# Mutating an antibody Fv against a glutaredoxin family protein

The target was a glutaredoxin family protein from Verrucomicrobiota.

Target sequence: MKPSRPIFYTKTGCPWCEEARDVLERRGIAYDEKVVTKDPAAFAEMQRISGQTKAPVLDWSGEILADFGAAELEPFLASRV

Starting Fv, with the heavy (H:) and light (L:) chains each numbered sequentially: VH: QVQLQESGPGLVAPSQSLSITCTVSGFSLTDAAVNWVRQPPGKGLEWLGMIEINGITYYNSALKSRLSISKDNSKSQVFLKMNSLHTDDTARYYCARDYVDGLEYWGQGTTVTVSS VL: DIVLTQSPASLSASVGETVTITCRASGNIYEELAWYQQKQGKSPQLLVYYVDNLLDGVPSRFSGSGSGTQYSLKINSLQPDDFGSYYCQHTGTPSTFGGGTKLEIK

In silico complex, binder last:
């Protein structure tokens, strides 16, 4: 079974989310984005998997990175891509 | 049906501690964060703090040294403790559940009077 | 912590008027802003979350707007049920509320 695409949970206007998006795109990583600000179901999902109300959250095939920006995302990706 | 209900002591003496319990039903504390808000008589709303699903807490910076929020998921209860009470702490105390960075569900509140 | 300054602190208006309440933040709050209505003796009720998203059941005559440090709640064609107090909230952490705006019937 091929690994699923990462799911990237974001909030509208979130600067850390924009930083993370830039990193993902610069590295050529395909991802699915869920914008939680207008989607109560997606917000509940983000909260359930991360345990918190803060974006961004990245679900990397079940491995969760939460409450992060580019500085946290770069090392997270370094050993996984 | 989502419900939150606050239960507190009513009257408390200055310098003592306040303990309020928020009992929730219609949702699990493993599914949503809970906030505490108070309102002094005739005044506006003041955010006190919150507890996330994962147990991380955040507090109003001006009150942080006196506040503690905890929960018991199995009892569906969230607890607020405030130490070193002043008469200024007289207020109606609410718990409320997050809804996409807003507080959709509120308890009816419980009044706490700090007086000797 | 972010300080929210609401204005006006109180206002009187007639049924059918359009009113605007403002909320100014002491720093950028990245659209993490909600609006509440509170009737005398009742718990607050969420009207708008994340600047401009109306909670289900809130009349479309309410609208929110803003970005950065400047936010507004507009009520078109005021109805008798709209009188009460209004609060903005920065929903980030730590969270803060504005000082409130009392809207009274003229």
């Amino acid at each position: 079974m091929k690994p699923s695409r990462p799911i990237f949970y974001t909030k509208t206007g979130c600067p850390w989310c924009e930083e993370a998006r830039d990193v993902l795109e610069r590295r050529g990583i395909a991802y699915d984005e869920k914008v939680v600000t207008k989607d109560p179901a997606a917000f509940a999902e983000m909260q359930r998997i991360s345990g918190q109300t803060k974006a961004p959250v990245l679900d990397w095939s079940g491995e969760i990175l939460a409450d992060f920006g580019a500085a946290e995302l770069e090392p997270f990706l370094a050993s996984r891509v | 049906q989502v419900q939150l209900q606050e239960s507190g002591p009513g009257l408390v003496a200055p310098s003592q501690s306040l303990s309020i319990t928020c009992t929730v039903s219609g949702f699990s504390l493993t599914d949503a964060a809970v906030n505490w808000v108070r309102q002094p008589p005739g005044k506006g709303l003041e955010w006190l703090g919150m507890i996330e699903i994962n147990g991380i807490t955040y507090y109003n910076s001006a009150l942080k040294s006196r506040l503690s929020i905890s929960k018991d998921n199995s009892k569906s209860q969230v607890f607020l403790k405030m130490n070193s009470l002043h008469t200024d702490d007289t207020a109606r105390y609410y718990c409320a559940r997050d809804y996409v960075d807003g507080l959709e569900y509120w308890g009816q509140g419980t009044t706490v009077t700090v007086s000797s | 912590d972010i300080v929210l300054t609401q204005s006006p602190a109180s206002l009187s208006a007639s049924v059918g008027e359009t009113v605007t309440i403002t909320c100014r933040a002491s720093g950028n709050i990245y659209e993490e802003l909600a609006w509440y209505q509170q009737k005398q003796g009742k718990s607050p009720q969420l009207l708008v979350y994340y600047v401009d998203n109306l909670l289900d059941g809130v009349p479309s005559r309410f609208s929110g707007s803003g970005s950065g440090t400047q936010y507004s709640l507009k009520i078109n064609s005021l109805q008798p049920d709209d009188f009460g107090s209004y609060y903005c909230q920065h929903t980030g952490t730590p969270s803060t509320f504005g000082g409130g705006t009392k809207l009274e019937i003229k």

Every structure and every verdict on binding here came from computation, not from experiment.

## H:E52F

The first candidate, H:E52F, was predicted to greatly weaken the complex. In CDR-H2 of the starting design, H:E52 lay against the target's Q52 and T53 (target residues carry no prefix), hydrogen-bonding to T53 and its backbone. Phenylalanine's ring cannot make those bonds, a likely reason why the mutant could not be placed reliably on the target.

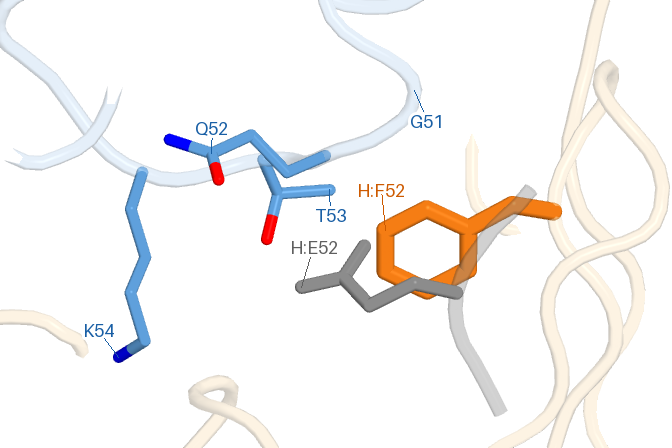
H:E52F near G51, Q52, T53 and K54, with the old side chain in gray, the new one in orange and target residues in blue. In every panel, a dashed line is a polar contact in that particular model; the text goes by what most predictions agree on, which may be fewer bonds.

## H:I53W + H:D98V + L:N53K

Carrying H:I53W + H:D98V + L:N53K, the binder was severely impaired in predicted binding relative to the incumbent, still the starting design. H:I53 in CDR-H2 had rested on Q47 and G51, H:D98 in CDR-H3 had grazed T53, and L:N53 in CDR-L2 had leaned on K38. Tryptophan may have been too bulky, or the new lysine repelled by K38, but no dependable structure emerged and no single mutation could be blamed.

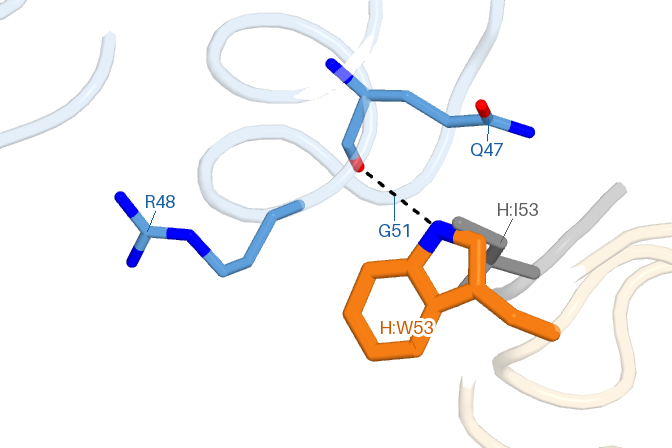
H:I53W beside Q47, R48 and G51.

## H:E52Y

Introduced into the incumbent, H:E52Y sharply loosened modelled binding. Tyrosine has a hydroxyl to offer, yet like phenylalanine it left the binding mode uncertain. A hydroxyl at the far end of a rigid ring probably could not reproduce glutamate's hydrogen bonds to T53.

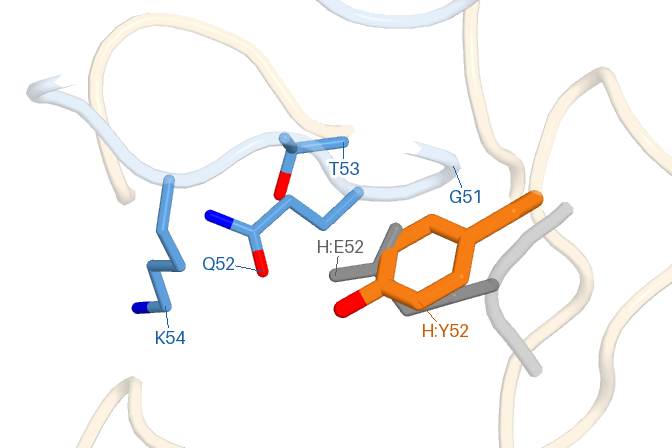
H:E52Y among G51, Q52, T53 and K54.

## H:V100L + L:T93I

H:V100L + L:T93I was expected to strengthen the complex, and this candidate became the incumbent. In CDR-H3, leucine covered the same helical residues as valine had, P40 and F43, a nonpolar patch that plausibly suited the longer side chain. In CDR-L3, isoleucine traded threonine's hydrogen bond with K54 for packing against that lysine.

Elsewhere, the backbone hydrogen bonds from H:A33 to Q47 and from H:I53 to G51 disappeared, as did the contact between L:Y50 and K11. The contacts therefore did not readily explain the gain, and neither mutation was tested alone.

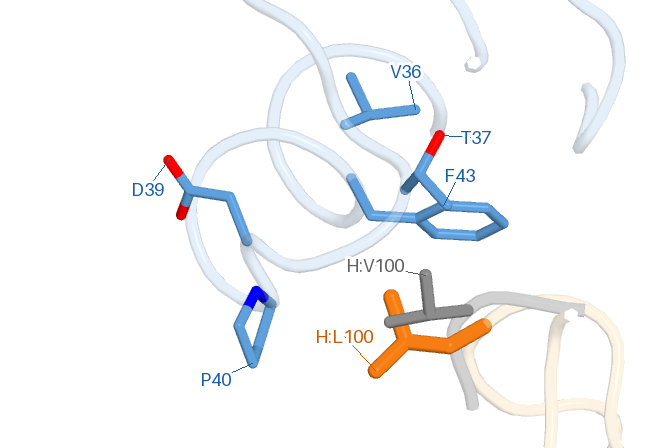
H:V100L with V36, T37, D39, P40 and F43.

## H:E52H + H:L100W

With H:E52H + H:L100W, computed binding fell far below the incumbent's. The bound arrangement became too uncertain to interpret. Histidine removed a glutamate that, in this incumbent, formed a salt bridge with K54 as well as bonding to T53, while tryptophan put much more bulk where leucine met P40 and F43. The earlier results at H:52 made histidine a suspect without clearing tryptophan.

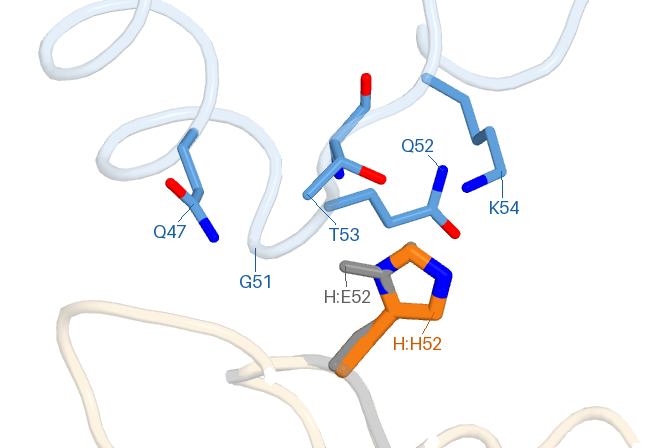
H:E52H laid onto the earlier design's pose, near Q47, G51, Q52, T53 and K54.

## H:A33Y

Built into the incumbent, H:A33Y drastically loosened predicted binding. H:A33, in CDR-H1, had only brushed Q47 and T53, and the tyrosine version yielded no trustworthy complex. A faint contact need not mean spare room: alanine may have fitted because it was small, leaving a phenol ring nowhere to go.

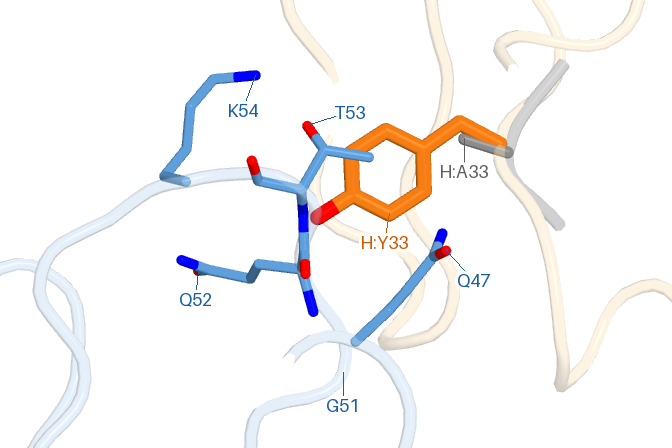
H:A33Y laid onto the earlier design's pose, with Q47, G51, Q52, T53 and K54.

## L:Y30W

L:Y30W was predicted to weaken the complex. The CDR-L1 tyrosine had sat against P15, a familiar pairing of an aromatic ring with proline. Tryptophan kept that contact and reached G13 too. Across the interface, H:I53 regained its backbone hydrogen bond with G51, while H:N54 lost a hydrogen bond to the same glycine's backbone. These exchanges gave no clear reason for the decline, but touching more of the target had not helped.

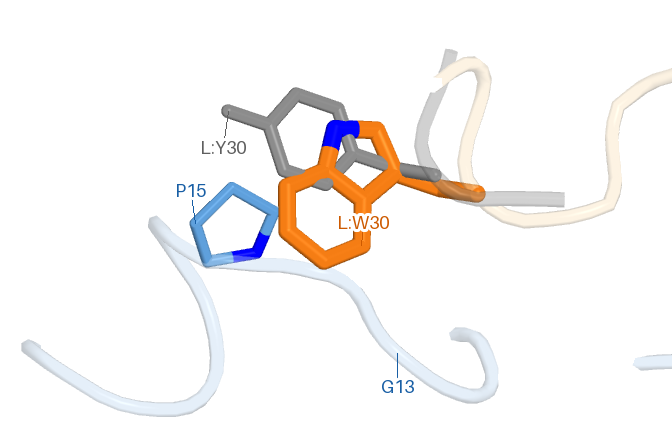
L:Y30W next to G13 and P15.

## H:E52N + H:L100W

Bearing H:E52N + H:L100W, the binder was heavily impaired in modelled binding. No credible placement was found for it. Asparagine can hydrogen-bond, but it is shorter than glutamate and uncharged, so it may have fallen short of T53 and could not form a salt bridge with K54. Since the CDR-H3 tryptophan was again present, the two effects could not be separated.

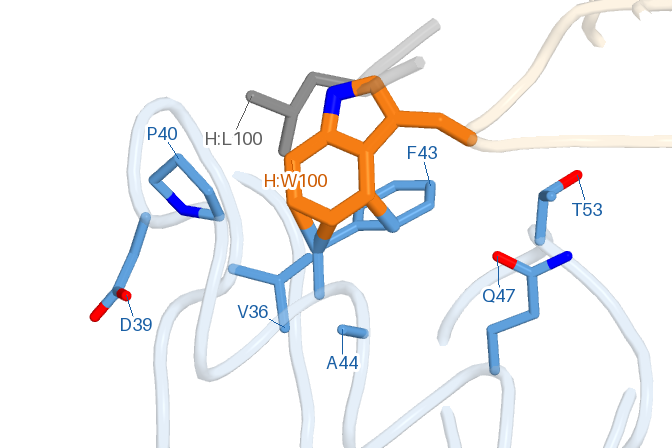
H:L100W among V36, D39, P40, F43, A44, Q47 and T53.

## H:D31I + L:Y49L

Added to the incumbent, H:D31I + L:Y49L greatly loosened computed binding. The mutant's position on the target was unresolved. H:D31 in CDR-H1 had only skimmed Q47, and the framework residue L:Y49 had been just as marginal against T37. Such light contacts did not account for so large a loss, though either residue might have supported the neighboring loops.

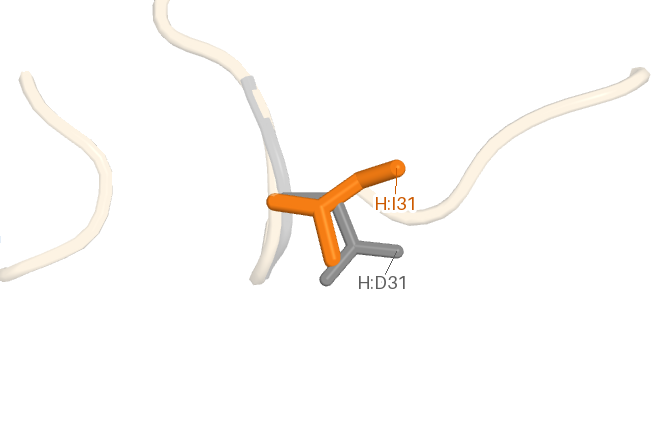
H:D31I laid onto the earlier design's pose, with no target residue close enough to be drawn.

## H:I56A

H:I56A was expected to weaken the complex. Neither isoleucine nor alanine kept a consistent contact with the target from this CDR-H2 position, so any effect was presumably indirect. The larger side chain may have braced the loop that presented H:E52, H:I53 and H:N54.

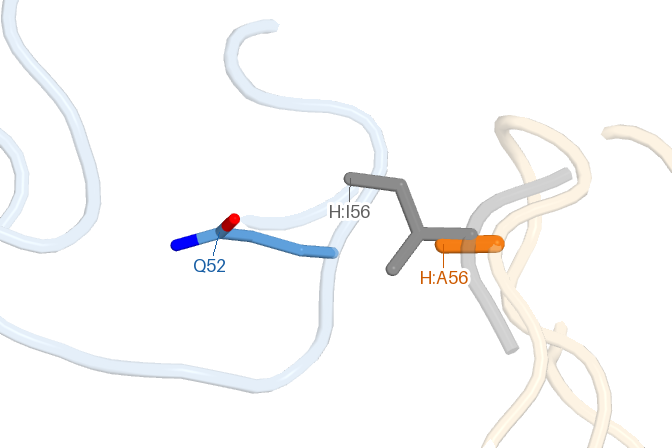
H:I56A in the vicinity of Q52.

## L:E31F

Carrying L:E31F, the binder improved in predicted binding and replaced the incumbent. The CDR-L1 glutamate had scarcely reached T12, whereas phenylalanine settled against G13 in the same target loop. L:Y50 also recovered its contact with K11. Glycine has no side chain and leaves its backbone accessible, so a flat ring probably made better use of this surface than a carboxylate had.

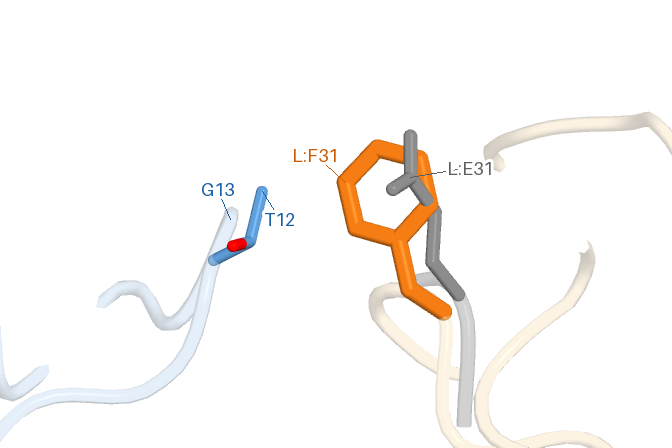
L:E31F beside T12 and G13.

## H:Y58D

Placed in the new incumbent, H:Y58D roughly preserved modelled binding, and it was not adopted. The CDR-H2 tyrosine had lain against K54. Aspartate offered a complementary charge but formed no lasting contact with the target. Giving up the ring at so little cost suggested that its packing had contributed little.

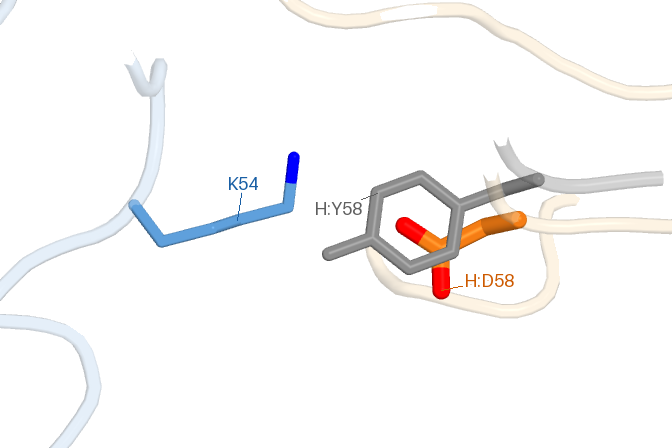
H:Y58D near K54.

## L:Y30H

L:Y30H was predicted to weaken the complex. Histidine still met P15, but H:D101 lost its contact with F43, while the backbone of H:D31 gained a hydrogen bond to Q47. With both a larger and a smaller ring faring worse, tyrosine seemed the best fit of the three, although the contact with P15 alone did not distinguish them.

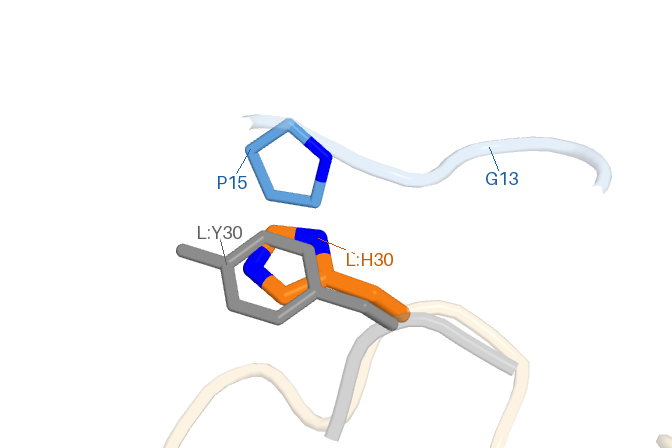
L:Y30H with G13 and P15.

## H:T57A + H:Y58D + H:D101Y

With H:T57A + H:Y58D + H:D101Y, computed binding improved, and all three mutations passed into the next incumbent. In CDR-H3, H:D101 had formed a salt bridge with K11 and touched F43. Tyrosine spread across K11, T37, F43 and T53 and hydrogen-bonded to the T53 backbone. K11 found a new salt-bridge partner in L:E32, while losing contact with L:Y50.

In CDR-H2, H:D58 now formed the salt bridge with K54 that it had not made alone, and H:57 stayed clear of the target before and after. The new tyrosine was a plausible source of the gain, combining broad packing with a polar anchor, but the evidence supported only the trio as a whole.

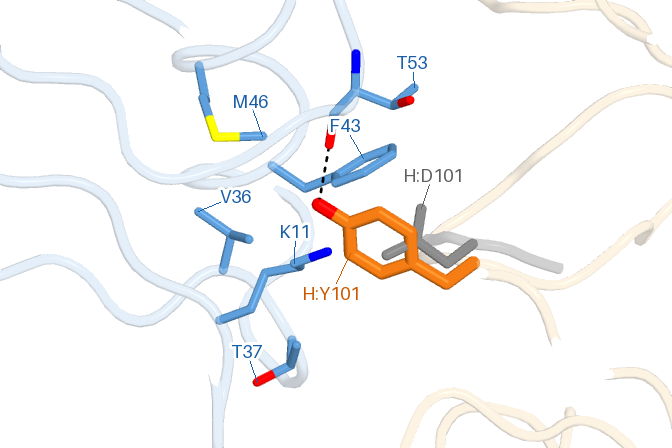
H:D101Y surrounded by K11, V36, T37, F43, M46 and T53.

## H:Y99P

Engineered into that incumbent, H:Y99P loosened predicted binding. The CDR-H3 tyrosine had only grazed P40, and proline did no more than graze F43. The larger changes were next door: H:L100 picked up T37 and K38, while H:Y101 lost both its packing and its hydrogen bond with T53. Proline restricts the backbone, and it probably reshaped the loop enough to draw H:Y101 away.

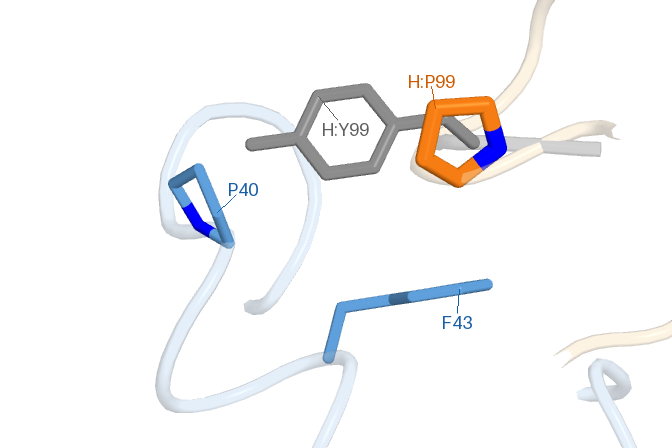
H:Y99P near P40 and F43.

## L:Y50P

L:Y50P was expected to weaken the complex severely. In the incumbent, this CDR-L2 tyrosine nestled against T12 and T37 and hydrogen-bonded to the T12 backbone. The proline mutant had no well-defined binding mode. Proline lacks both the reach and the hydroxyl, and it may have distorted the loop as well.

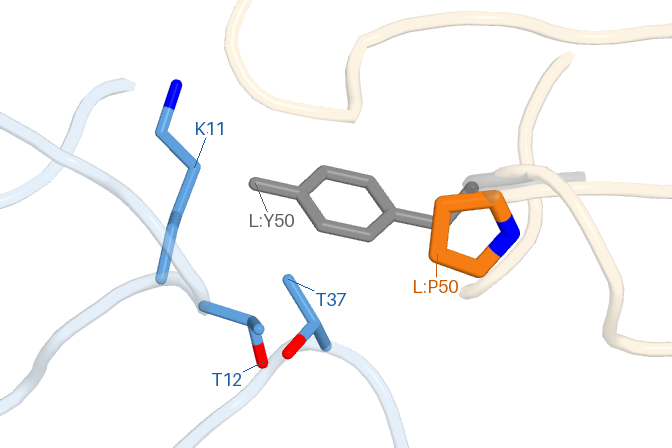
L:Y50P laid onto the earlier design's pose, with K11, T12 and T37.

## H:D31S

Carrying H:D31S, the binder was essentially unchanged in modelled binding, so the incumbent stayed. Serine, like aspartate, made only glancing contact with Q47. The negative charge thus appeared dispensable at this spot in CDR-H1, at least when another small polar residue took its place.

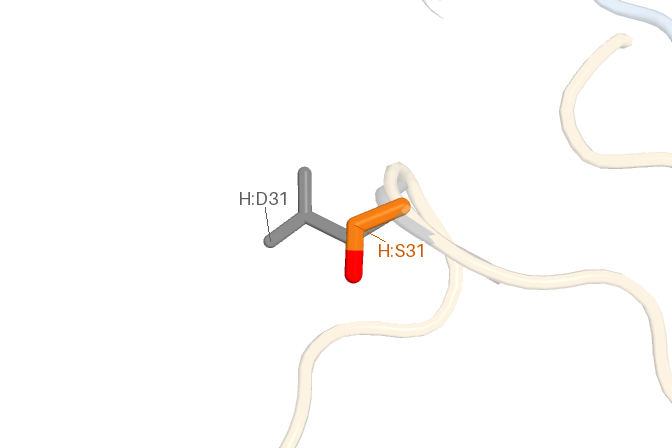
H:D31S, with no target residue close enough to be drawn.

## H:Y101F + L:Y30W + L:I93T

Introduced together, H:Y101F + L:Y30W + L:I93T loosened computed binding. H:F101 kept K11, T37 and F43 and added V36, but lost T53, including the hydrogen bond that needed tyrosine's hydroxyl. L:W30 stayed on P15, and L:T93 restored a hydrogen bond to K54, which isoleucine had by then barely reached. The H:D31 backbone also bonded to Q47, and L:Y50 regained K11.

The missing hydroxyl may have mattered, but L:Y30W had already been unfavorable alone in an earlier background, so the cause remained open.

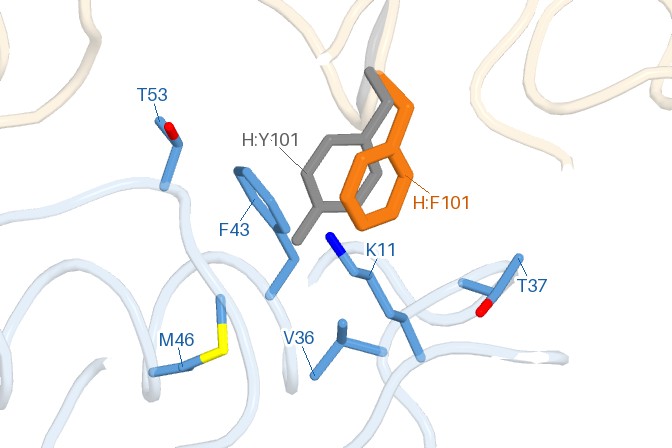
H:Y101F with K11, V36, T37, F43, M46 and T53.

## The final design and what the target wanted

The best design overall carried H:T57A + H:Y58D + H:V100L + H:D101Y + L:E31F + L:T93I. It was predicted to bind far better than the starting Fv, and its interface was modelled with confidence.

Final sequence: VH: QVQLQESGPGLVAPSQSLSITCTVSGFSLTDAAVNWVRQPPGKGLEWLGMIEINGIADYNSALKSRLSISKDNSKSQVFLKMNSLHTDDTARYYCARDYLYGLEYWGQGTTVTVSS VL: DIVLTQSPASLSASVGETVTITCRASGNIYFELAWYQQKQGKSPQLLVYYVDNLLDGVPSRFSGSGSGTQYSLKINSLQPDDFGSYYCQHTGIPSTFGGGTKLEIK

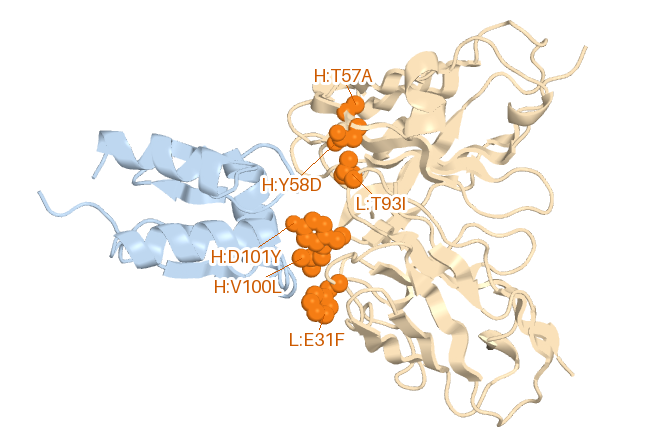
The whole final complex, with the target in pale blue, the binder in pale orange and side chains that differ from the start as orange spheres.

The predictions favored precise polar contacts along the target's loop from G51 to K54. Glutamate at H:52 hydrogen-bonded to T53, and every candidate that replaced it fared far worse. Beside it, H:I53 covered Q47 and G51, and H:N54 bonded to the G51 backbone. H:D58 paired with K54, although tyrosine had served about as well when the two were compared directly.

In CDR-H3, the favored combination was an aliphatic leucine at H:100, over P40 and F43, and a tyrosine at H:101, spanning K11, T37 and F43 while bonding to the T53 backbone. Both arrived alongside other mutations, so their individual worth was inferred. From the light chain, the models preferred aromatic rings: L:Y30 on P15, L:F31 on G13 and L:Y50 on T12 and T37, with the acidic L:E32 meeting K11.

The predictions argued against aromatics at H:52, tyrosine at H:33, proline at H:99 or L:50, tryptophan or histidine at L:30, and trimming H:I56 to alanine. Tryptophan at H:53 or H:100 appeared only in combinations that fared poorly, making it suspect but unproven. Overall, they favored adding rings where the target offered open surface, as at G13, while keeping the hydrogen bonds to T53 intact.